The target was the CATRA-Associated Small Protein domain-containing protein from Actinomadura.

Target sequence: MERWPETSVREELLDLLNEIPRWRLPDDRWDRTEQYLRALDDALAARDIAELDAAAAGVELCCARRVTRLGEPSTVPPPEPVLERVNQLIHALEPTAPETPEDPLPEPPPVPS

Starting nanobody, numbered sequentially along the chain: QVQLQESGGGLVQAGGSLRLSCAASGRTSDISTMGWFRKAPGKEREFVAAIIVEIDYTYYADSVKGRFAFSRDNAKNTVYLQMNSLKPEDTAVYYCVANSDFGVRLGREDYYDYWGQGTQVTVSS

The two are predicted to dock like this:
């Protein structure tokens, strides 16, 4: 029985979400990223693949490789509300833990400073 | 505050092609999404295609993927629907739609605040 969304979509979303903690964006770009992350969460709850694809595209394009130009506001790591939502989304998308994990999860990798 | 004007409908043989246009006027800088719905006799309105303007993301209903192509002319606030390999079941009134609020609920009728008057497409066997 395949979980929704299907495995390939779920893995792509997890890859995207796991990259967000390493991003550095201006504050207003984080505001928009959070809007798309909320939309992603809503699409998962509604089981709507069209909304899911659109929300994921929005998250991805908020960090899109845009040429940084002189006068750009300073960039910052993700604000706490964004990280909380990313973590919630990751937990919702990961498979149910097996009764006994094959490998105990290692301590999380050190956060790069 | 946004007005939408469709054009390009008509009668075409099955297997043929037609291009619909929708011009937006009014407060067009606020438009976040544009798209197309259709209403066939005896059927509910059906989502066809839409674009999220800020990210240039286009989504198609499964029934039209590979046959219809959505495009937008940013300079003119106009969207197009190129319809190829038309089938009798594509017969419908096609409505241009738009919304100004942030959202990704492209297939929901109630997401769109602005609707054109519709243009008839008839595909004969």
């Amino acid at each position: 029985m395949e979980r929704w969304p299907e495995t390939s979509v779920r893995e792509e979303l997890l890859d995207l979400l796991n990259e967000i903690p390493r991003w550095r964006l201006p504050d207003d770009r984080w505001d928009r990223t959070e809007q798309y992350l909320r939309a992603l969460d809503d699409a998962l709850a509604a089981r709507d693949i069209a909304e899911l694809d659109a929300a994921a595209a929005g998250v991805e394009l908020c960090c899109a490789r845009r040429v940084t130009r002189l006068g750009e506001p300073s960039t910052v790591p993700p604000p706490e509300p964004v990280l909380e939502r990313v973590n919630q989304l990751i937990h919702a998308l990961e498979p149910t833990a097996p009764e006994t994990p094959e490998d105990p999860l290692p301590e999380p990798p050190p956060v790069p400073s | 505050q946004v007005q939408l004007q469709e054009s390009g409908g008509g009668l075409v043989q099955a297997g043929g092609s037609l291009r619909l246009s929708c011009a937006a006027s009014g407060r067009t800088s606020d438009i976040s999404t544009m798209g197309w719905f259709r209403k066939a006799p005896g059927k509910e309105r059906e989502f066809v295609a839409a674009i999220i303007v800020e990210i240039d993301y286009t989504y198609y209903a499964d029934s039209v993927k590979g046959r219809f192509a959505f495009s937008r002319d940013n300079a003119k606030n106009t969207v197009y629907l190129q319809m190829n390999s038309l089938k009798p079941e594509d017969t419908a009134v096609y409505y241009c739609v738009a919304n100004s609020d942030f959202g990704v609920r492209l297939g929901r009728e109630d997401y769109y605040d602005y609707w054109g008057q519709g243009t008839q497409v008839t595909v004969s066997s």

The structures and effects on binding described here were computed, not measured, and are presumably reasonable guesses.

The first variant was Phe102His, in the binder's CDR3, where the phenyl ring lay against the target's Arg32, Gln35 and Tyr36. It would seem that Phe102His left predicted affinity for the target much lower than that of the starting design, which remained the template. The variant could not be placed reliably on the target. Histidine is smaller and more polar than phenylalanine, and probably made a poor cover for this stretch of helix.

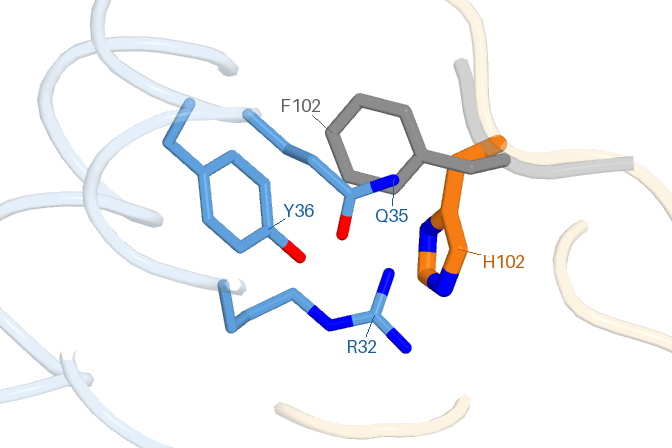
Phe102His laid onto the template's pose near the target's Arg32, Gln35 and Tyr36, with the old side chain gray, the new one orange and target residues blue. In every panel, a dashed line is a polar contact in that particular model; the text counts only contacts that most of the models share.

Val104Phe enlarged a CDR3 side chain that sat among the target's Tyr36, Ala39, Glu51 and Ala54. The short version for Val104Phe: far worse predicted binding. No trustworthy pose emerged. The valine reached residues from two helical stretches, and the space between them may have been too small for a ring.

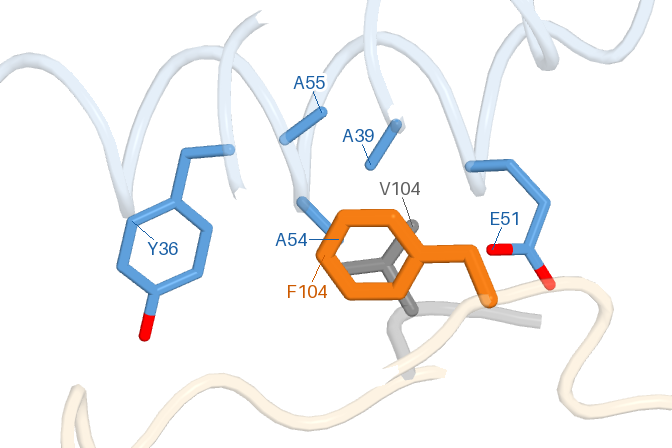
Val104Phe with the target's Tyr36, Ala39, Glu51, Ala54 and Ala55.

In the binder's CDR2, Tyr59Lys replaced a ring that rested on the target's Ala50. As modelled, the swap rendered the binder much less potent at binding than the template. Its position on the target became uncertain. Although acidic target residues lay nearby, a flexible, charged side chain was perhaps a poor partner for the alanine's methyl group.

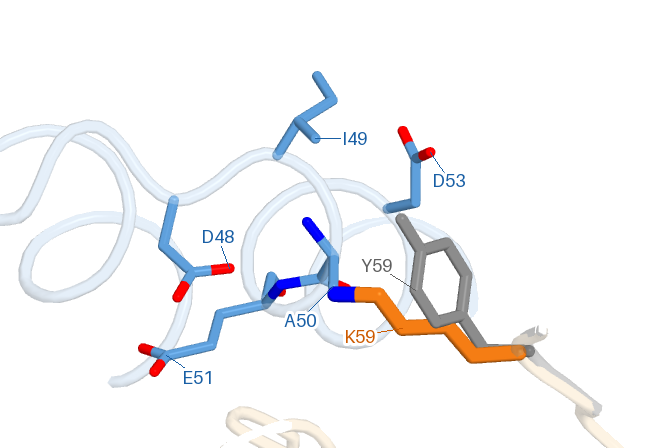
Tyr59Lys laid onto the template's pose near the target's Asp48, Ala50, Glu51 and Asp53.

Ile55Trp changed the CDR2 residue that touched the target's Ala57, Gly58 and Leu61. Relative to the template, it was predicted to weaken the association greatly. The complex had no dependable arrangement. Alanine and glycine let a partner come close to the helix backbone, and the bulky indole may have prevented that approach.

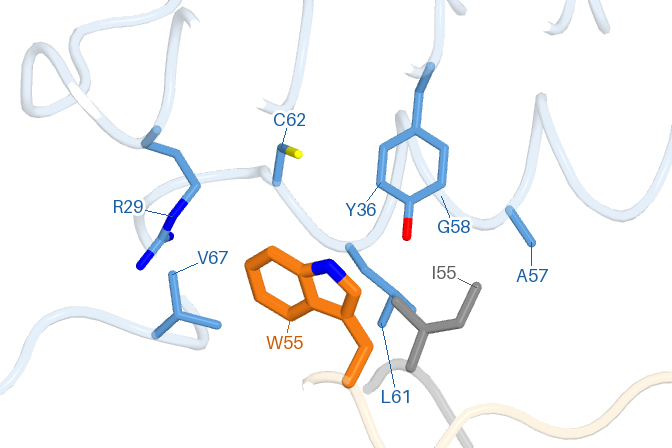
Ile55Trp with the target's Tyr36, Ala57, Gly58, Leu61 and Cys62.

Asp30Ser/Ser32Phe altered two CDR1 residues, neither of which had been in steady contact with the target. After these swaps, the binder was predicted to bind tighter, and the variant became the template. Ser30 still made no lasting contact, while the binder's Phe32 grazed the target's Arg32 and Tyr36, and its Phe102 now reached the target's Ala39. The new ring may have extended the nonpolar edge of the interface, or losing a negative charge may have suited this acidic target. Neither swap could be credited alone.

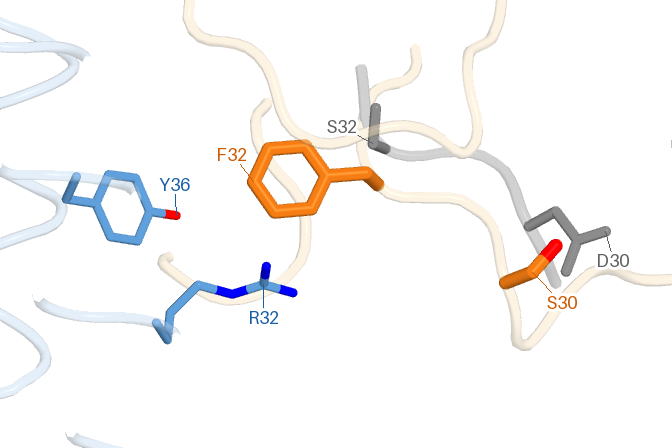
Asp30Ser/Ser32Phe with the target's Arg32 and Tyr36.

Phe102Asn put a small amide in place of the binder's ring, which now spanned the target's Arg32, Gln35, Tyr36 and Ala39. The Phe102Asn variant was expected to bind far less avidly than the template. It found no convincing position on the target. As with histidine, the probable cause was a loss of nonpolar surface.

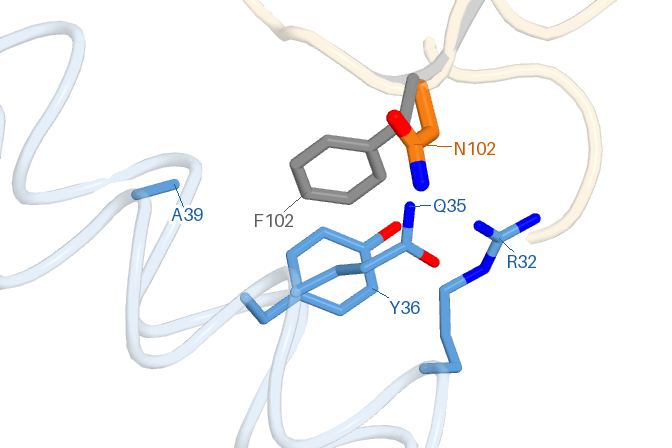
Phe102Asn laid onto the template's pose near the target's Arg32, Gln35, Tyr36 and Ala39.

Arg105Ser shortened a CDR3 residue that leaned on the target's Glu51, though without the salt bridge it had formed in the starting design. It would seem that Arg105Ser left computed affinity higher, and it was carried into the template. Ser105 formed a hydrogen bond to Glu51, while the binder's Val104 lost a contact with the target's Ala55. A compact polar residue may have met the carboxylate more economically than a long arginine that was no longer pairing with it.

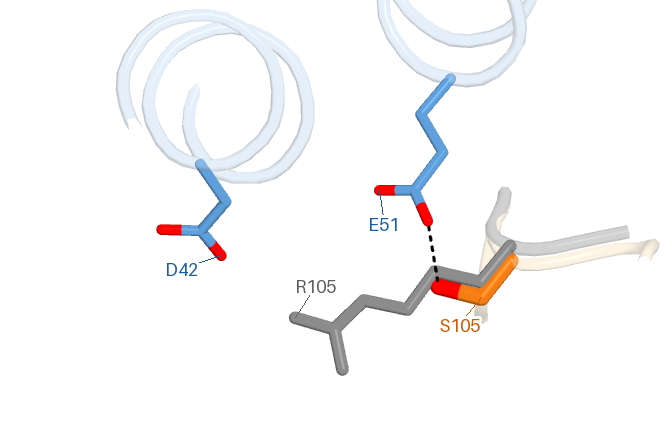
Arg105Ser with the target's Asp42 and Glu51.

Val104Ile added a single carbon to the binder residue nestled among the target's Tyr36, Ala39, Glu51 and Ala54. The short version for Val104Ile: much worse modelled binding. The isoleucine kept Ala39 and Glu51, but exchanged Tyr36 and Ala54 for the target's Ala55. The binder's Glu54 gained a contact with the target's Leu61, and its Tyr57 left the target's Ala57 and hydrogen-bonded to the backbone of Ala50. These shifts suggested a site so snug that even slight extra bulk reseated the binder.

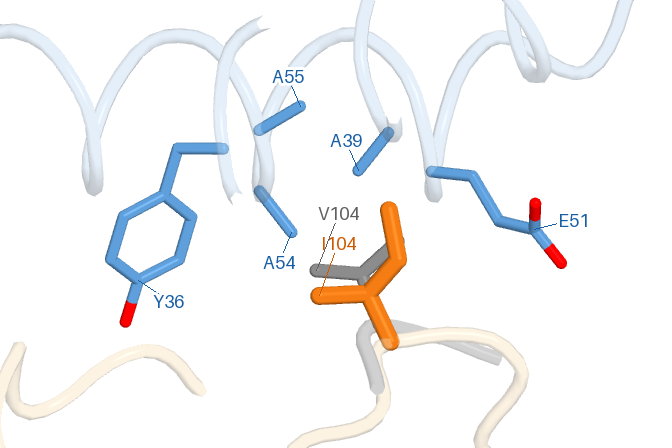
Val104Ile with the target's Tyr36, Ala39, Glu51, Ala54 and Ala55.

Tyr57Gln/Phe102Trp changed both CDR2 and CDR3. The binder's Tyr57 had hydrogen-bonded to the target's Asp53 and lain across Asp53, Ala54 and Ala57, while its Phe102 covered Arg32, Gln35, Tyr36 and Ala39. The pair was predicted to make the binder far less potent at binding than the template. No reliable complex was obtained. Glutamine removed a flat surface and tryptophan added bulk, and either or both could have been responsible.

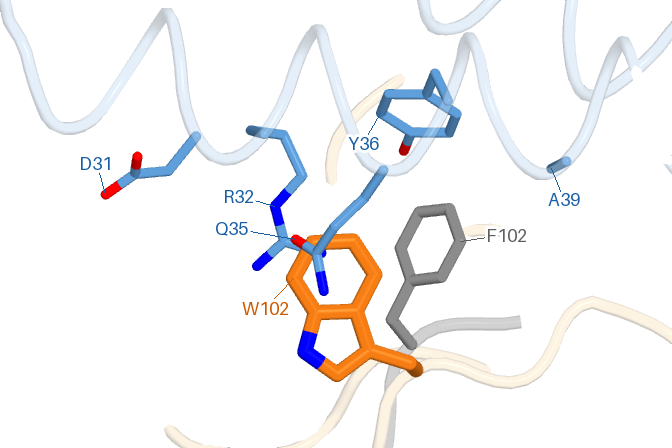
The Phe102Trp swap laid onto the template's pose near the target's Arg32, Gln35, Tyr36 and Ala39.

Phe102His was then tried in the updated template, where the binder's phenylalanine contacted the target's Arg32, Gln35, Tyr36 and Ala39. Relative to that template, it was expected to weaken the association sharply. The pose was again uncertain, so the swaps adopted in CDR1 and at position 105 apparently did not compensate for a smaller, more polar ring.

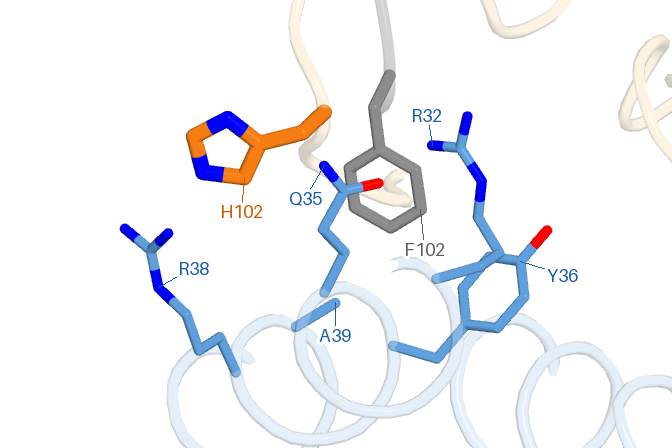
Phe102His with the target's Arg32, Gln35, Tyr36, Arg38 and Ala39.

Ser105Tyr placed a phenol where the binder's serine hydrogen-bonded to the target's Glu51. After Ser105Tyr, the binder was predicted to bind much more loosely. The tyrosine reached the target's Asp42 with a new hydrogen bond, but merely rested against Glu51, and the binder's Tyr57 lost touch with the target's Ala57. The new bond apparently did not make up for the old one, and the ring may have nudged the binder out of place.

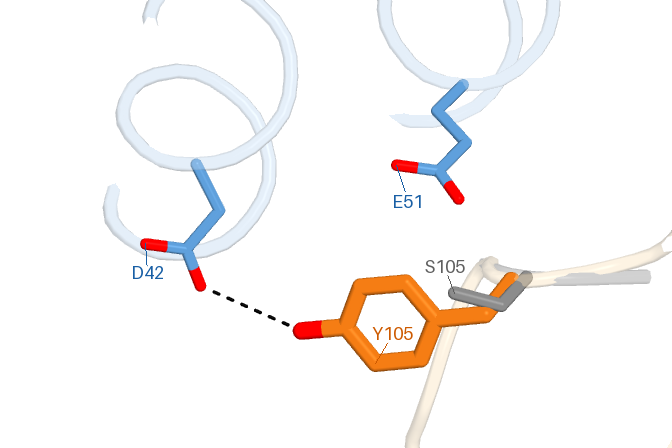
Ser105Tyr with the target's Asp42 and Glu51.

Tyr57His/Phe102Leu replaced the binder's tyrosine over the target's Asp53, Ala54 and Ala57, together with its phenylalanine over Arg32, Gln35, Tyr36 and Ala39. This variant was expected to bind far less avidly than the template. It could not be docked with any certainty. Both side chains became smaller, which may have left too little surface against the target, but their separate effects were unknown.

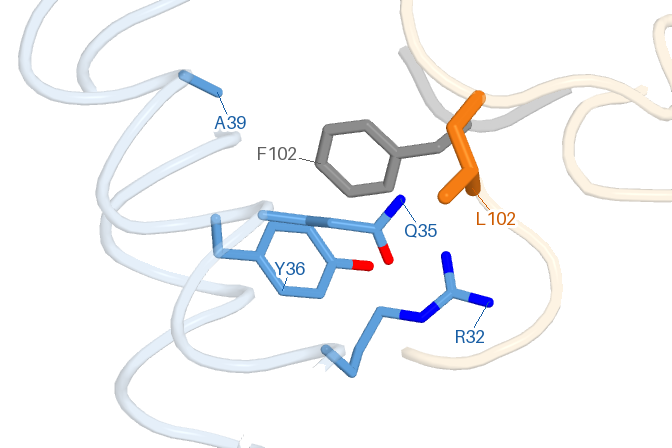
The Phe102Leu swap laid onto the template's pose near the target's Arg32, Gln35, Tyr36 and Ala39.

Val104Tyr brought a hydroxyl-bearing ring to the binder position bounded by the target's Tyr36, Ala39, Glu51 and Ala54. It would seem that Val104Tyr left predicted affinity much lower. The variant lacked a credible pose. Crowding was the simplest inference, in line with phenylalanine and isoleucine at this position.

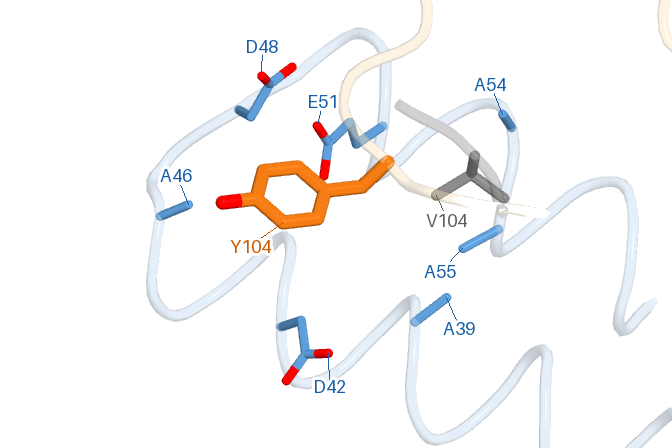
Val104Tyr laid onto the template's pose near the target's Ala39, Asp42, Glu51, Ala54 and Ala55.

Val104Asp gave the same binder position, with the same target neighbors, a negative charge at roughly unchanged size. The short version for Val104Asp: far worse computed binding. Its placement was also unresolved. A carboxylate there would have been partly shielded from water and close to the target's Glu51, so the site appeared to need a nonpolar side chain as well as a small one.

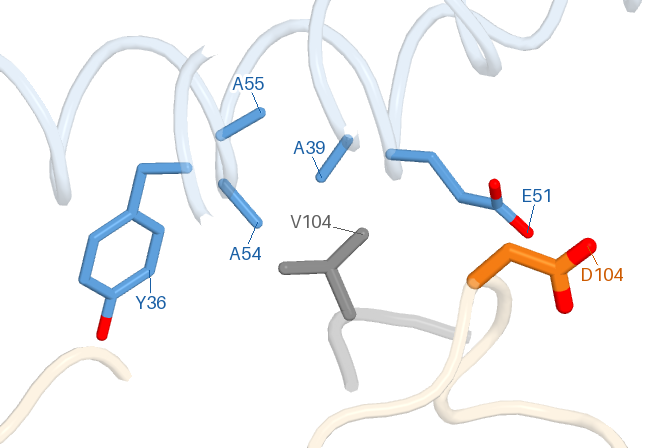
Val104Asp laid onto the template's pose near the target's Tyr36, Ala39, Glu51, Ala54 and Ala55.

Phe102Tyr added only a hydroxyl to the binder's ring against the target's Arg32, Gln35, Tyr36 and Ala39. As modelled, it rendered the binder much less potent at binding than the template. No well-defined complex remained to show why. The hydroxyl may have lacked room or a hydrogen-bonding partner, which would fit a site that preferred a wholly nonpolar ring of phenylalanine's size.

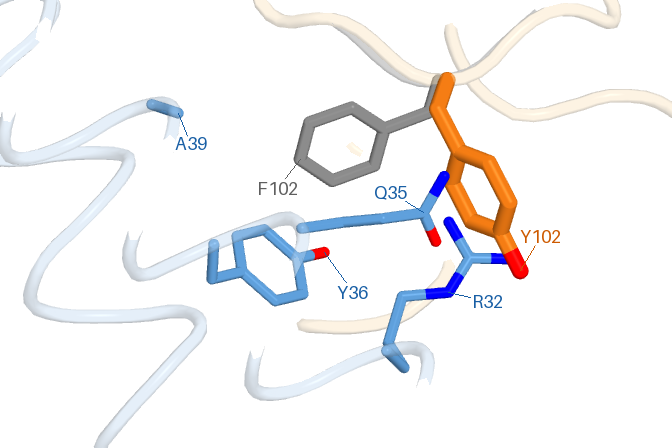
Phe102Tyr laid onto the template's pose near the target's Arg32, Gln35, Tyr36 and Ala39.

Arg108Lys exchanged one positive residue for another in CDR3, where the arginine had made no consistent contact with the target. Relative to the template, Arg108Lys was predicted to strengthen the association, and it was kept. Lys108 formed salt bridges with the target's Asp48, in a loop, and Glu51, on the adjoining helix, although the binder's Tyr57 lost its hydrogen bond to the target's Asp53. Since the charge was unchanged, the gain probably came from geometry, with the compact amine fitting near both carboxylates where the broad guanidinium had not.

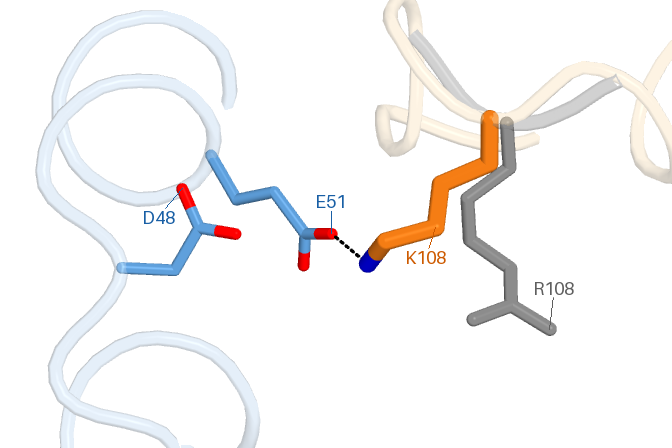
Arg108Lys with the target's Asp48 and Glu51.

Tyr57Phe/Ser105Asp removed the hydroxyl from the binder's ring over the target's Ala54 and Ala57, and put an acid in place of the serine bonded to the target's Glu51. After these swaps, the binder was expected to bind far more loosely. Phe57 kept both alanine contacts and also touched the target's Asp53. Asp105 sat against the like charge of Glu51 without the hydrogen bond, and the binder's Lys108 lost its salt bridge to the target's Asp48. Repulsion was the most plausible cause, though neither swap was tested separately.

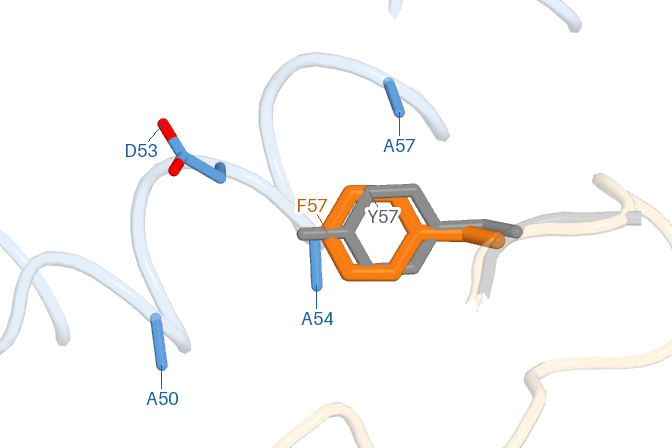
The Tyr57Phe swap with the target's Ala50, Asp53, Ala54 and Ala57.

Ser105Asn offered a neutral amide in place of the binder's hydrogen-bonding serine beside the target's Glu51. The Ser105Asn variant was predicted to bind less avidly than the template. Asparagine touched Glu51 but did not hydrogen-bond to it. Taken with arginine and tyrosine, this suggested that a side chain had to be very short to allow that bond.

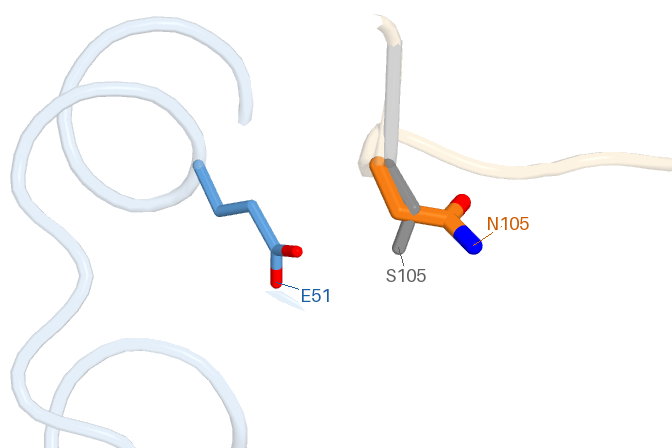
Ser105Asn with the target's Glu51.

Tyr59Met replaced the CDR2 ring on the target's Ala50 with a flexible, largely nonpolar chain. It would seem that Tyr59Met left predicted affinity about where it was, and the template kept its tyrosine. Methionine preserved the contact with Ala50. Set beside the lysine variant, this implied that nonpolar cover mattered more there than aromaticity.

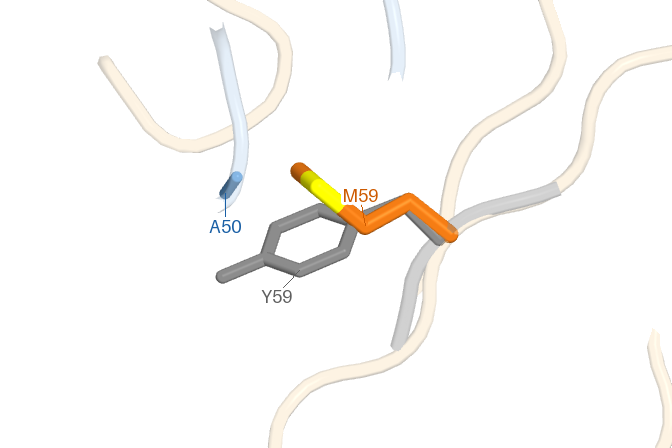
Tyr59Met with the target's Ala50.

The best design overall was Asp30Ser/Ser32Phe/Arg105Ser/Arg108Lys. It was predicted to bind far better than the starting nanobody, with a confidently modelled interface.

Final sequence: QVQLQESGGGLVQAGGSLRLSCAASGRTSSIFTMGWFRKAPGKEREFVAAIIVEIDYTYYADSVKGRFAFSRDNAKNTVYLQMNSLKPEDTAVYYCVANSDFGVSLGKEDYYDYWGQGTQVTVSS

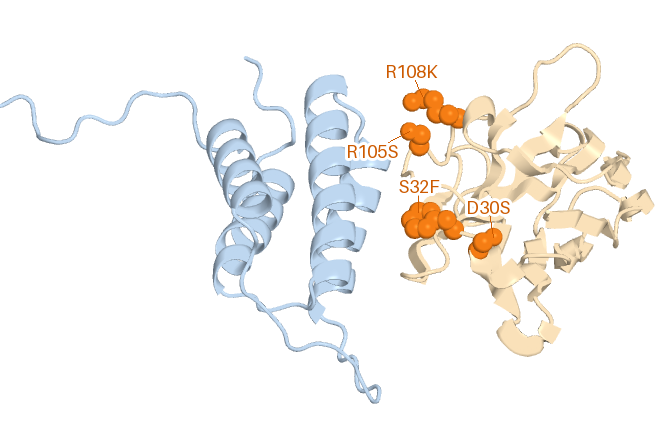
The whole final complex, with the target pale blue, the binder pale orange and the side chains that differ from the start shown as orange spheres.

The predictions favored a closely fitted nonpolar core in CDR3. The binder needed phenylalanine at 102, against the target's Arg32, Gln35, Tyr36 and Ala39, and valine at 104, among Tyr36, Ala39, Glu51 and Ala54. Every replacement at these positions came with a large predicted loss, even those as conservative as Phe102Tyr and Val104Ile.

In CDR2, the predictions favored keeping Ile55 against the target's Leu61, where tryptophan fared badly, and a largely nonpolar residue at 59 over the target's Ala50, where tyrosine or methionine served but lysine did not. The binder's Tyr57 covered the target's Ala54 and Ala57, but was only changed alongside other residues, so its requirements remained open. The binder's Glu54, never varied, supplied a salt bridge to the target's Arg32 and a hydrogen bond to Tyr36.

The predicted gains came from around this core: Ser30 and Phe32 as a pair in CDR1, a small serine at 105 hydrogen-bonding to the target's Glu51, and a lysine at 108 bridging Asp48 and Glu51. The predictions argued against added bulk at binder positions 55, 104 and 105, polar groups at 102, and negative charge beside the target's Glu51.